The target was holo-[acyl-carrier-protein] synthase from Streptomyces.

Target sequence: MTSGRPVGVGLDVLDRDELKRLVTRGWFLRYCYAPEEIEQARALQGVRRLEYLAGRFAAKEAVLKALGRGLLQGVAPRNIRVERAADGSPRVELRGEAARVASRRTVRVSITHKKTVVAAAALLVQPE

Starting minibinder sequence: SIKELKEAILELLKEIKEIIEELIEEEEEEEDEDNDDALEELEKLKEILKEFEEDLEEIGDDEDNEQELIDYFRFLVNVKQDVQNLKNQ

The two are predicted to dock like this:
Amino acid sequence: MTSGRPVGVGLDVLDRDELKRLVTRGWFLRYCYAPEEIEQARALQGVRRLEYLAGRFAAKEAVLKALGRGLLQGVAPRNIRVERAADGSPRVELRGEAARVASRRTVRVSITHKKTVVAAAALLVQPE
Amino acid sequence: SIKELKEAILELLKEIKEIIEELIEEEEEEEDEDNDDALEELEKLKEILKEFEEDLEEIGDDEDNEQELIDYFRFLVNVKQDVQNLKNQ
Repeated sequence: MTSGRPVGVGLDVLDRDELKRLVTRGWFLRYCYAPEEIEQARALQGVRRLEYLAGRFAAKEAVLKALGRGLLQGVAPRNIRVERAADGSPRVELRGEAARVASRRTVRVSITHKKTVVAAAALLVQPE
Repeated sequence: SIKELKEAILELLKEIKEIIEELIEEEEEEEDEDNDDALEELEKLKEILKEFEEDLEEIGDDEDNEQELIDYFRFLVNVKQDVQNLKNQ
């Protein structure tokens, strides 16, 4: 499955209700999410929209931790795009500063929800 | 107090705006025409912060707004770190 070795891991857990106000603000969305993620969120409403945005936020935080960066270390979360592959699995595209920091390494993520809690794990993989 | 928290947020926003203007001036002074992407990103950030400031101005001094203002403050701390890292590249 993997074509390289794991070299970093990140985990994030958050209560989606912490984001409830922030995800109504255009400035928050444009800072934290890729344009494609914002567009996809427009097709969702209510709890489904909040779960979508919170899951991606947790995934972005997990990816930043796997890269050895916190949210406060200069990689804007919109540069970490989380998308769904045809088989339903999440995939990560790194852009801008996130891509530069990752260099040749790739990132895999997993996202799970239970009630109001979302958890994400990210695995940083060094190619061989 | 709420008033003091709003003043702290506005001061931090002023600091961030100053860093952004320095970055824009540096990009505009370079002879390299490949700087259009960097200037576009800085202009997007200015638009984001303008909307942030407009929303901040509408938040009243009610104690019930304290958590929302704390969220705004934490957001700006993240933005300041991002722009400082851009400046240091």

All structures and all effects on binding described here were computed predictions, and none was measured.

The starting sequence served as the first template, and the first design carried I48→V in the binder's second helix, where I48 lay against target W27 and R30. Following this substitution, the target was predicted to be bound far worse than by the template. No reliable binding mode emerged, so the contacts of the valine could not be assessed. Valine keeps the branched shape of isoleucine but is one carbon shorter, and may have filled the space beside W27 less well.

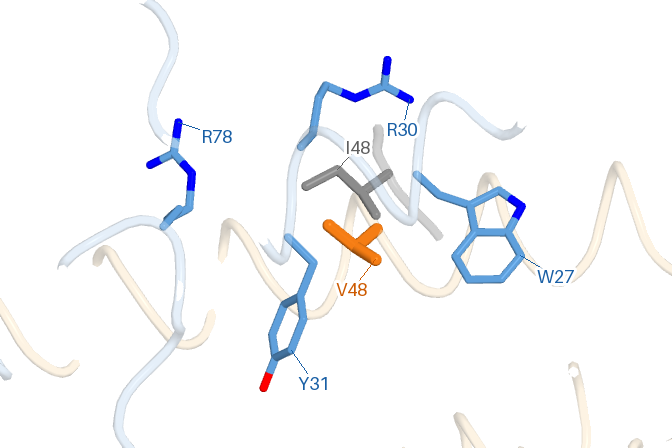
I48→V with target W27, R30, Y31 and R78; in the close-ups, the old side chain is gray, the new one orange and the target's residues blue. Dashes in these pictures mark polar contacts in a single prediction; the discussion ignores those that don't recur across predictions.

E51→Q and D82→A were introduced together. Binder E51, in the second helix, rested on target W27 and formed a salt bridge with R30, while binder D82, in the third helix, lay against target loop residue G74. Their predicted effect was to weaken binding greatly. The complex was too uncertain to interpret. Glutamine cannot form a salt bridge and alanine has little reach, so either change could have been responsible.

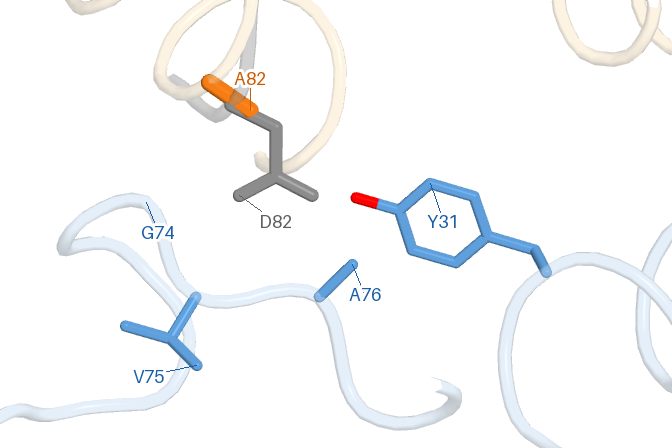
D82→A, with the variant overlaid on the template's pose, near target Y31, G74, V75 and A76.

The next design combined E41→L with I48→L, both in the second helix. Binder E41 formed a salt bridge with target R78, and I48 contacted target W27 and R30. Compared with the template, the pair was predicted to reduce affinity sharply. The binder could not be placed on the target with any certainty. The loss of a charge pair and the altered branching at position 48 were both plausible causes, and the design did not separate them.

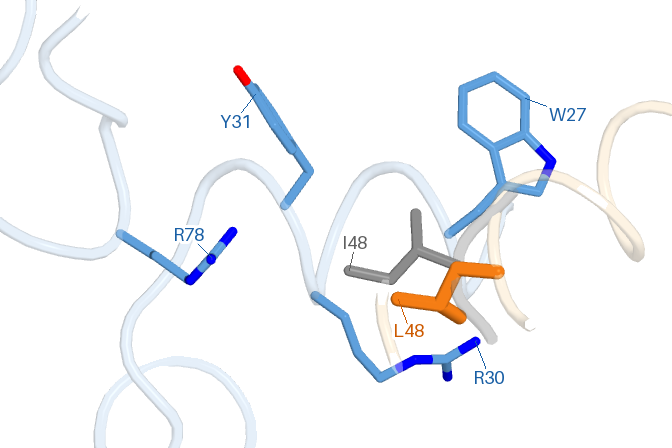
I48→L, with the variant overlaid on the template's pose, near target W27, R30, Y31 and R78.

E51→Y replaced the binder glutamate that lay on target W27 and paired with R30. As a variant of the template, this design was modelled as a much weaker binder, again without a dependable arrangement of the two chains. Tyrosine can in principle stack against tryptophan or arginine, but it is bulky and uncharged. Both designs that removed E51 had fared badly, consistent with a need for negative charge opposite R30.

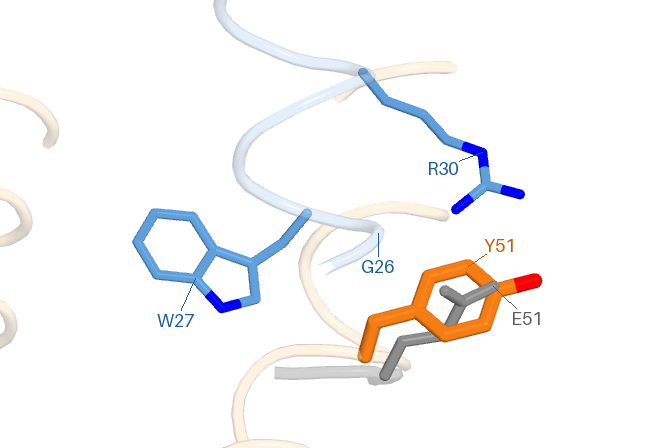
E51→Y with target G26, W27 and R30.

F52→I was paired with Q89→N. Binder F52, in the second helix, pressed against target W27, and the C-terminal Q89 made a hydrogen bond to target E97. Following these substitutions, the target was expected to be bound far worse than by the template. No trustworthy structure of the complex was obtained. One change removed an aromatic partner of W27 and the other shortened a hydrogen-bonding side chain, but their shares of the loss could not be told apart.

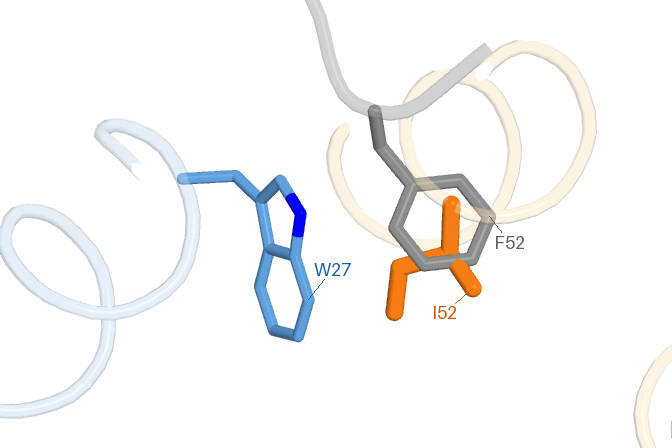
F52→I with target W27.

E47→D shortened an acidic residue in the binder's second helix that had no consistent contact with the target. Its predicted effect was to strengthen binding, and this design became the template. D47 only grazed target R30. Elsewhere, binder D71 came to rest on target L22, and binder N85 lost its hydrogen bond to the backbone of target Q73. These small shifts did not clearly explain the gain.

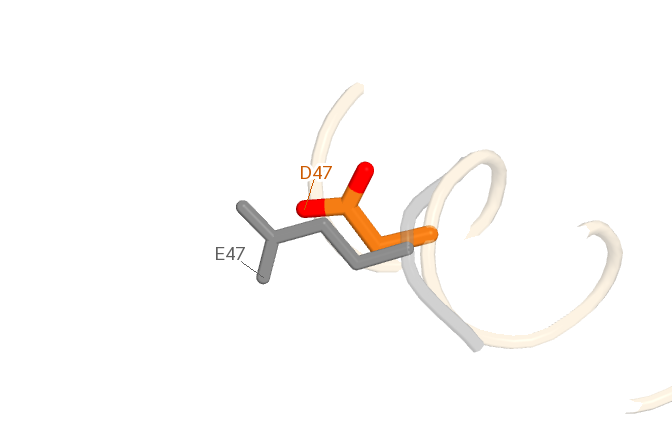
E47→D, with no target residue near enough to be drawn.

F52→H changed only the binder phenylalanine that adjoined target W27. Compared with the template, it was predicted to reduce affinity severely, and the model offered no credible placement of the binder. Histidine retains a flat aromatic ring but is smaller and much more polar. The result suggested that aromaticity was not enough here, and that W27 was better matched by a large, nonpolar neighbour.

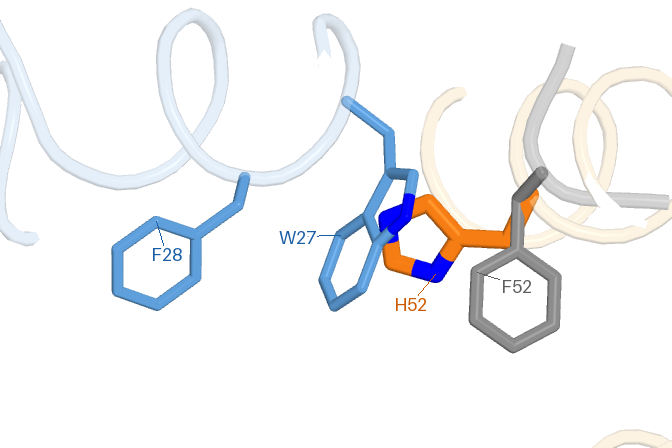
F52→H with target W27 and F28.

Y72→I was made in the binder's third helix, where Y72 also lay against target W27. As a variant of the template, the design was computed to be a far weaker binder. Its binding mode remained unresolved. Isoleucine is hydrophobic, but it branches close to the backbone and lacks the reach and flat face of a ring, so it probably could not cover W27 as tyrosine had.

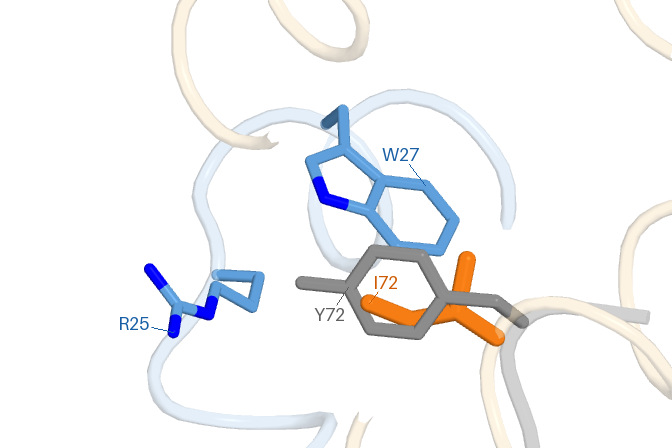
Y72→I with target R25 and W27.

F75→W enlarged a third-helix residue of the binder that contacted target W27, F28 and Y31. Following this substitution, the target was predicted to be bound about as well as by the template, which was retained. The tryptophan kept those contacts and also reached target C32, F57, L71, L72 and P77. Binder E51 gained contact with target G26, and binder Y72 and N78 formed hydrogen bonds to target W27 and the G74 backbone, respectively. However, binder D55 lost both its salt bridge with target R25 and its hydrogen bond to W27. The site evidently had room for a larger ring, but the gains may have been offset by these losses.

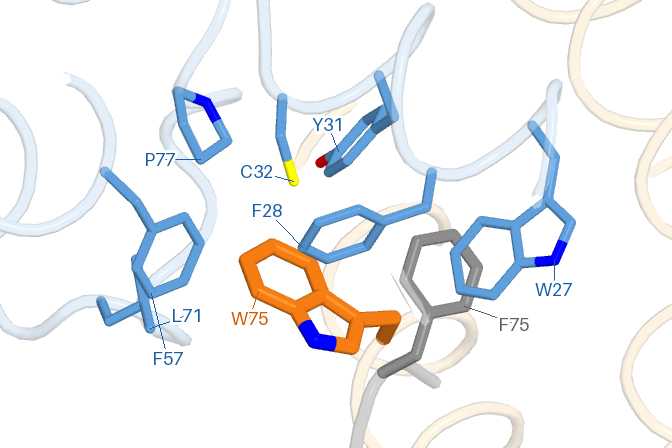
F75→W with target W27, F28, Y31, C32, F57, L71 and P77.

Y72→F and N85→F were made together in the third helix. Binder Y72 rested on target W27, whereas N85 merely brushed target Q73 and G74. Their modelled effect was to strengthen binding, and both were carried into the new template. F72 contacted target R25 as well as W27, and F85 lay firmly against Q73 and G74. Binder Q67 replaced E68 in packing against target R21, binder D71 formed a salt bridge with that arginine, and binder E51 reached target G26. Glycine leaves the backbone exposed, which may have suited a flat ring at position 85. Neither substitution could be credited alone, although the tyrosine hydroxyl appeared dispensable.

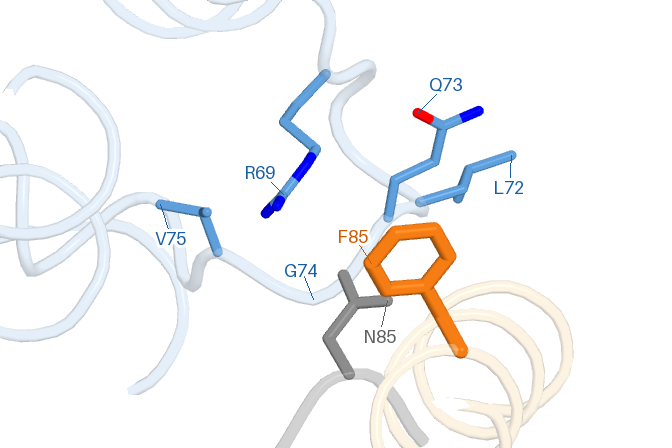
N85→F with target R69, L72, Q73, G74 and V75.

K44→I replaced a lysine in the binder's second helix that made only marginal contact with target R78. Compared with the template, it was predicted to enhance affinity, and the design was adopted as the template. I44 settled against R78, while binder E41 still formed its salt bridge with that residue. The substitution probably helped by removing a positive charge near the arginine and by offering a nonpolar surface to the hydrocarbon part of its side chain.

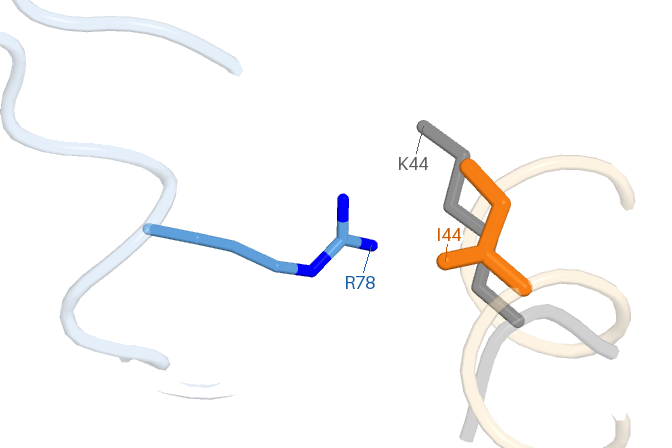
K44→I with target R78.

F52→M exchanged the binder ring beside target W27 for a flexible, sulfur-containing chain. As a variant of the template, this design was expected to be a weaker binder. M52 still touched W27, but binder F72 lost its contact with target R25. Methionine may have preserved the nonpolar character of the site without the rigid shape that supported neighbouring side chains. Taken with the histidine result, this pointed to a preference for a residue both flat and hydrophobic.

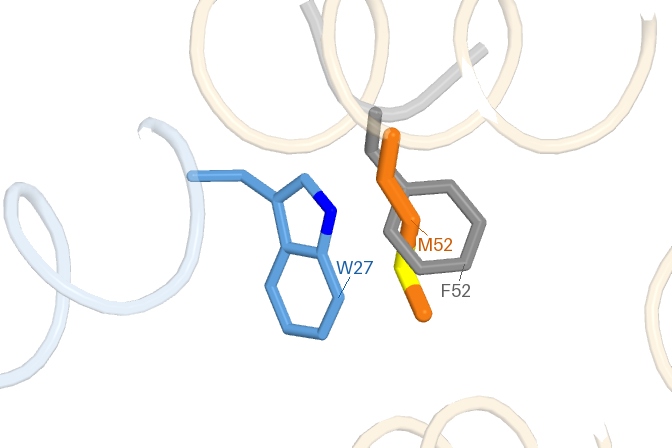
F52→M with target W27.

V79→F was made in the binder's third helix, where V79 lay against target Y31. Following this substitution, the target was predicted to be bound worse than by the template. F79 contacted the same tyrosine and found no further partners. The contacts did not account for the decline, although a large ring may have been awkward to accommodate where a compact side chain already reached Y31.

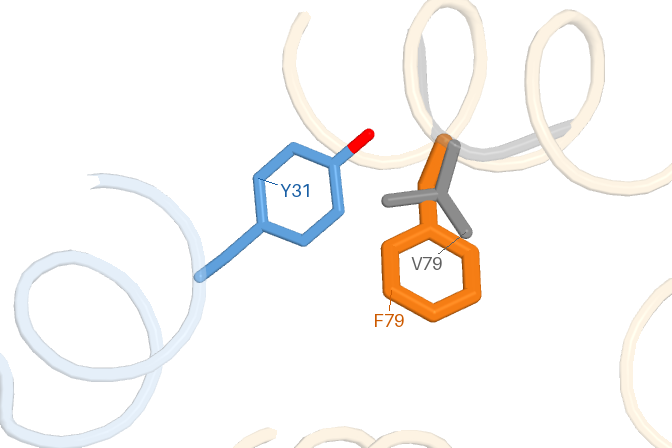
V79→F with target Y31.

F72→Q placed a polar side chain at the binder position that contacted target R25 and W27. Its computed effect was to weaken binding. Q72 kept the contact with W27 but not with R25. Binder E68 regained contact with target R21, but binder I44, N78 and F85 separated from target R78, L72 and R69, respectively. These distant losses suggested that a ring at position 72 helped to seat the whole binder, in keeping with the earlier result for isoleucine.

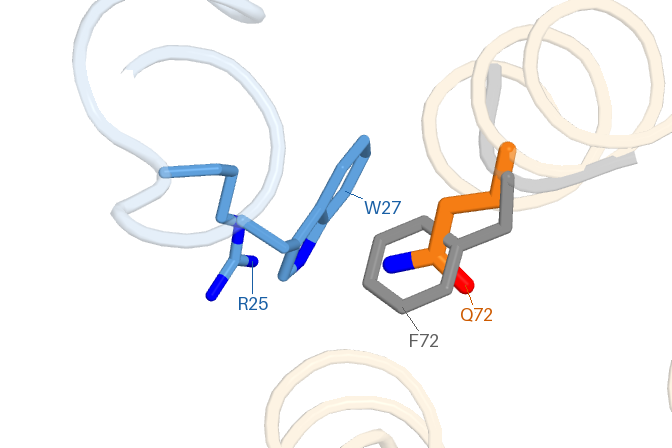
F72→Q with target R25 and W27.

D71→P replaced the third-helix aspartate of the binder that formed a salt bridge with target R21. Compared with the template, it was predicted to reduce affinity greatly. P71 lay against target L22, and binder E68 took over the pairing with R21, while binder D82 lost contact with target G74. Proline lacks the backbone amide hydrogen that a helix relies on. Because R21 still had an acidic partner, distortion of the helix was a plausible cause, though the loss of the aspartate may also have mattered.

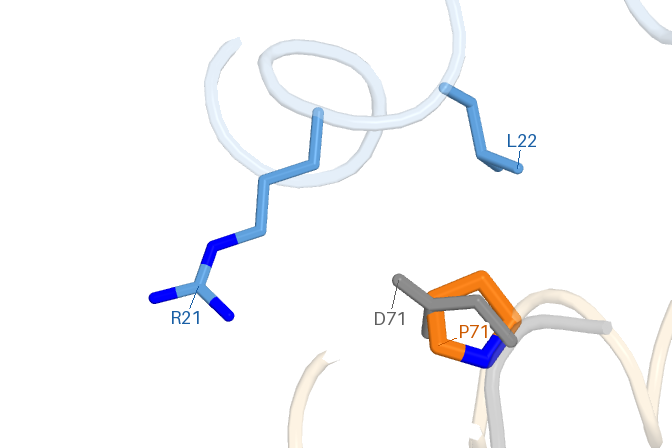
D71→P with target R21 and L22.

V77→L altered a residue in the binder's third helix that did not regularly touch the target. As a variant of the template, the design was predicted to be an about equally effective binder, and it was not carried forward. L77 likewise stayed clear of the target. A conservative exchange away from the binding surface presumably had little influence on the interface.

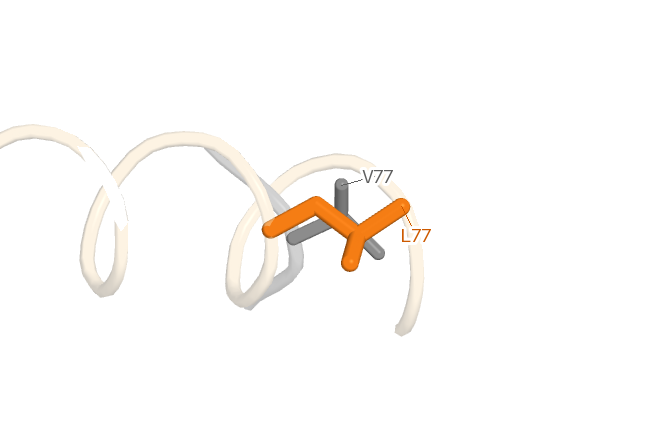
V77→L, with no target residue near enough to be drawn.

I48→V and V79→F were then combined. In this template, binder I48 contacted target W27, R30 and Y31, and binder V79 contacted Y31. Following the two substitutions, the target was expected to be bound far worse than by the template. Both new side chains kept their predecessors' partners. Binder E51 gained a hydrogen bond to the backbone of target W27, and binder D71 lost its salt bridge with target R21. The decline exceeded that for V79→F alone, implying an added cost of I48→V, in agreement with the first design. Valine apparently touched the same residues while fitting them less closely.

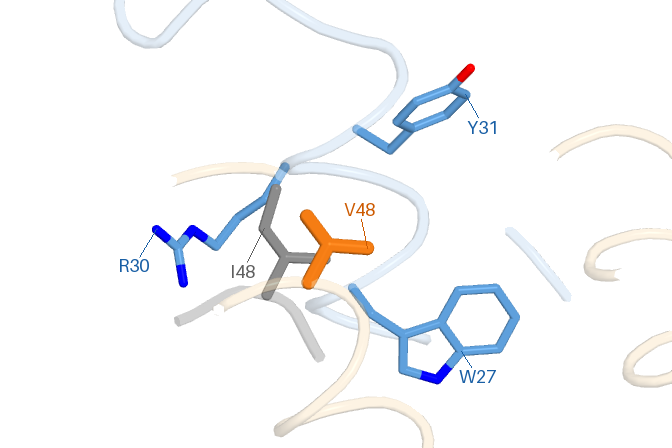
I48→V with target W27, R30 and Y31.

Q67→R and Q81→H were introduced together in the third helix. Binder Q67 lay against target R21, and Q81 made only slight contact with target L72. Their predicted effect was to leave binding essentially as it was, and the template was kept. R67 brought a positive charge close to R21, whereas H81 rested more fully on L72 and binder D71 gained contact with target L22. Repulsion and added packing may have cancelled, or both may have been minor.

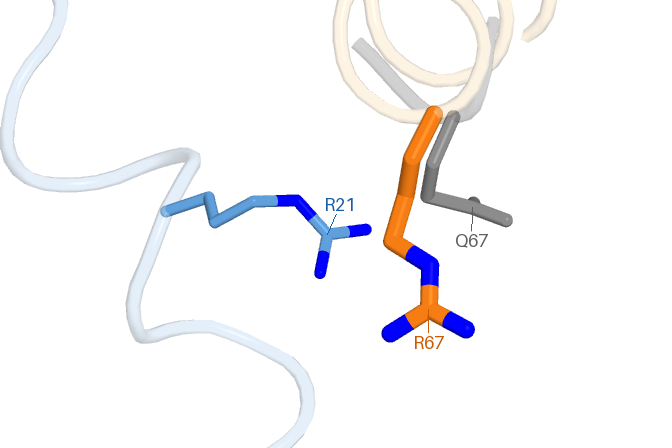
Q67→R with target R21.

The best design overall carried K44→I, E47→D, Y72→F and N85→F. It was predicted to bind far better than the starting design, with a well-defined interface.

Final sequence: SIKELKEAILELLKEIKEIIEELIEEEEEEEDEDNDDALEELEILKDILKEFEEDLEEIGDDEDNEQELIDFFRFLVNVKQDVQFLKNQ

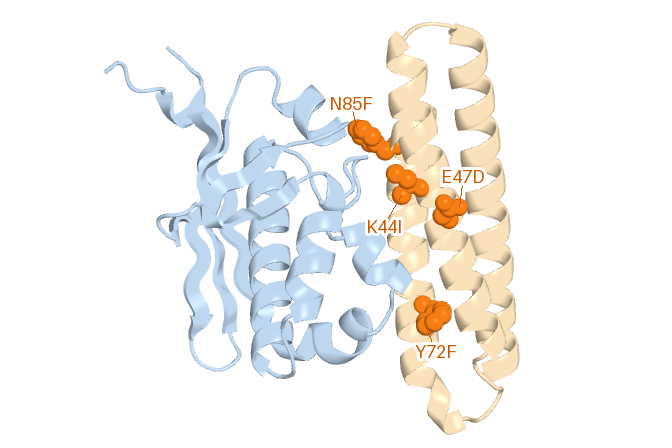
The whole final complex, with the target in pale blue, the binder in pale orange and the side chains that differ from the start as orange spheres.

The predictions favored a binder whose second and third helices enclosed target W27 and Y31 with closely fitted nonpolar side chains. The preferred binder residues were isoleucine at 48, phenylalanine at 52, an aromatic ring at 72 and compact valine at 79, while position 75 accepted phenylalanine or tryptophan. Binder L45 added contact with Y31. Toward the edge of the site, isoleucine was favored over lysine at binder position 44, against target R78. Binder N78, D82, F85 and L86 covered the target loop around L72 and G74, although F85 was tested only together with F72.

Around this core, the favored design met the target's arginines with acidic side chains: binder E41 paired with R78, E51 with R30, D55 and E68 with R25, and D71 with R21. Aspartate was also preferred to glutamate at binder position 47, for unclear reasons. The predictions argued against shortening I48, replacing the rings at 52 or 72 with polar or aliphatic side chains, enlarging V79 to phenylalanine, removing the acid at 51 or placing proline in the third helix. Added contacts alone did not guarantee better predicted binding, and the favored changes were those that kept the packing around target W27 and its surrounding charge pairs intact.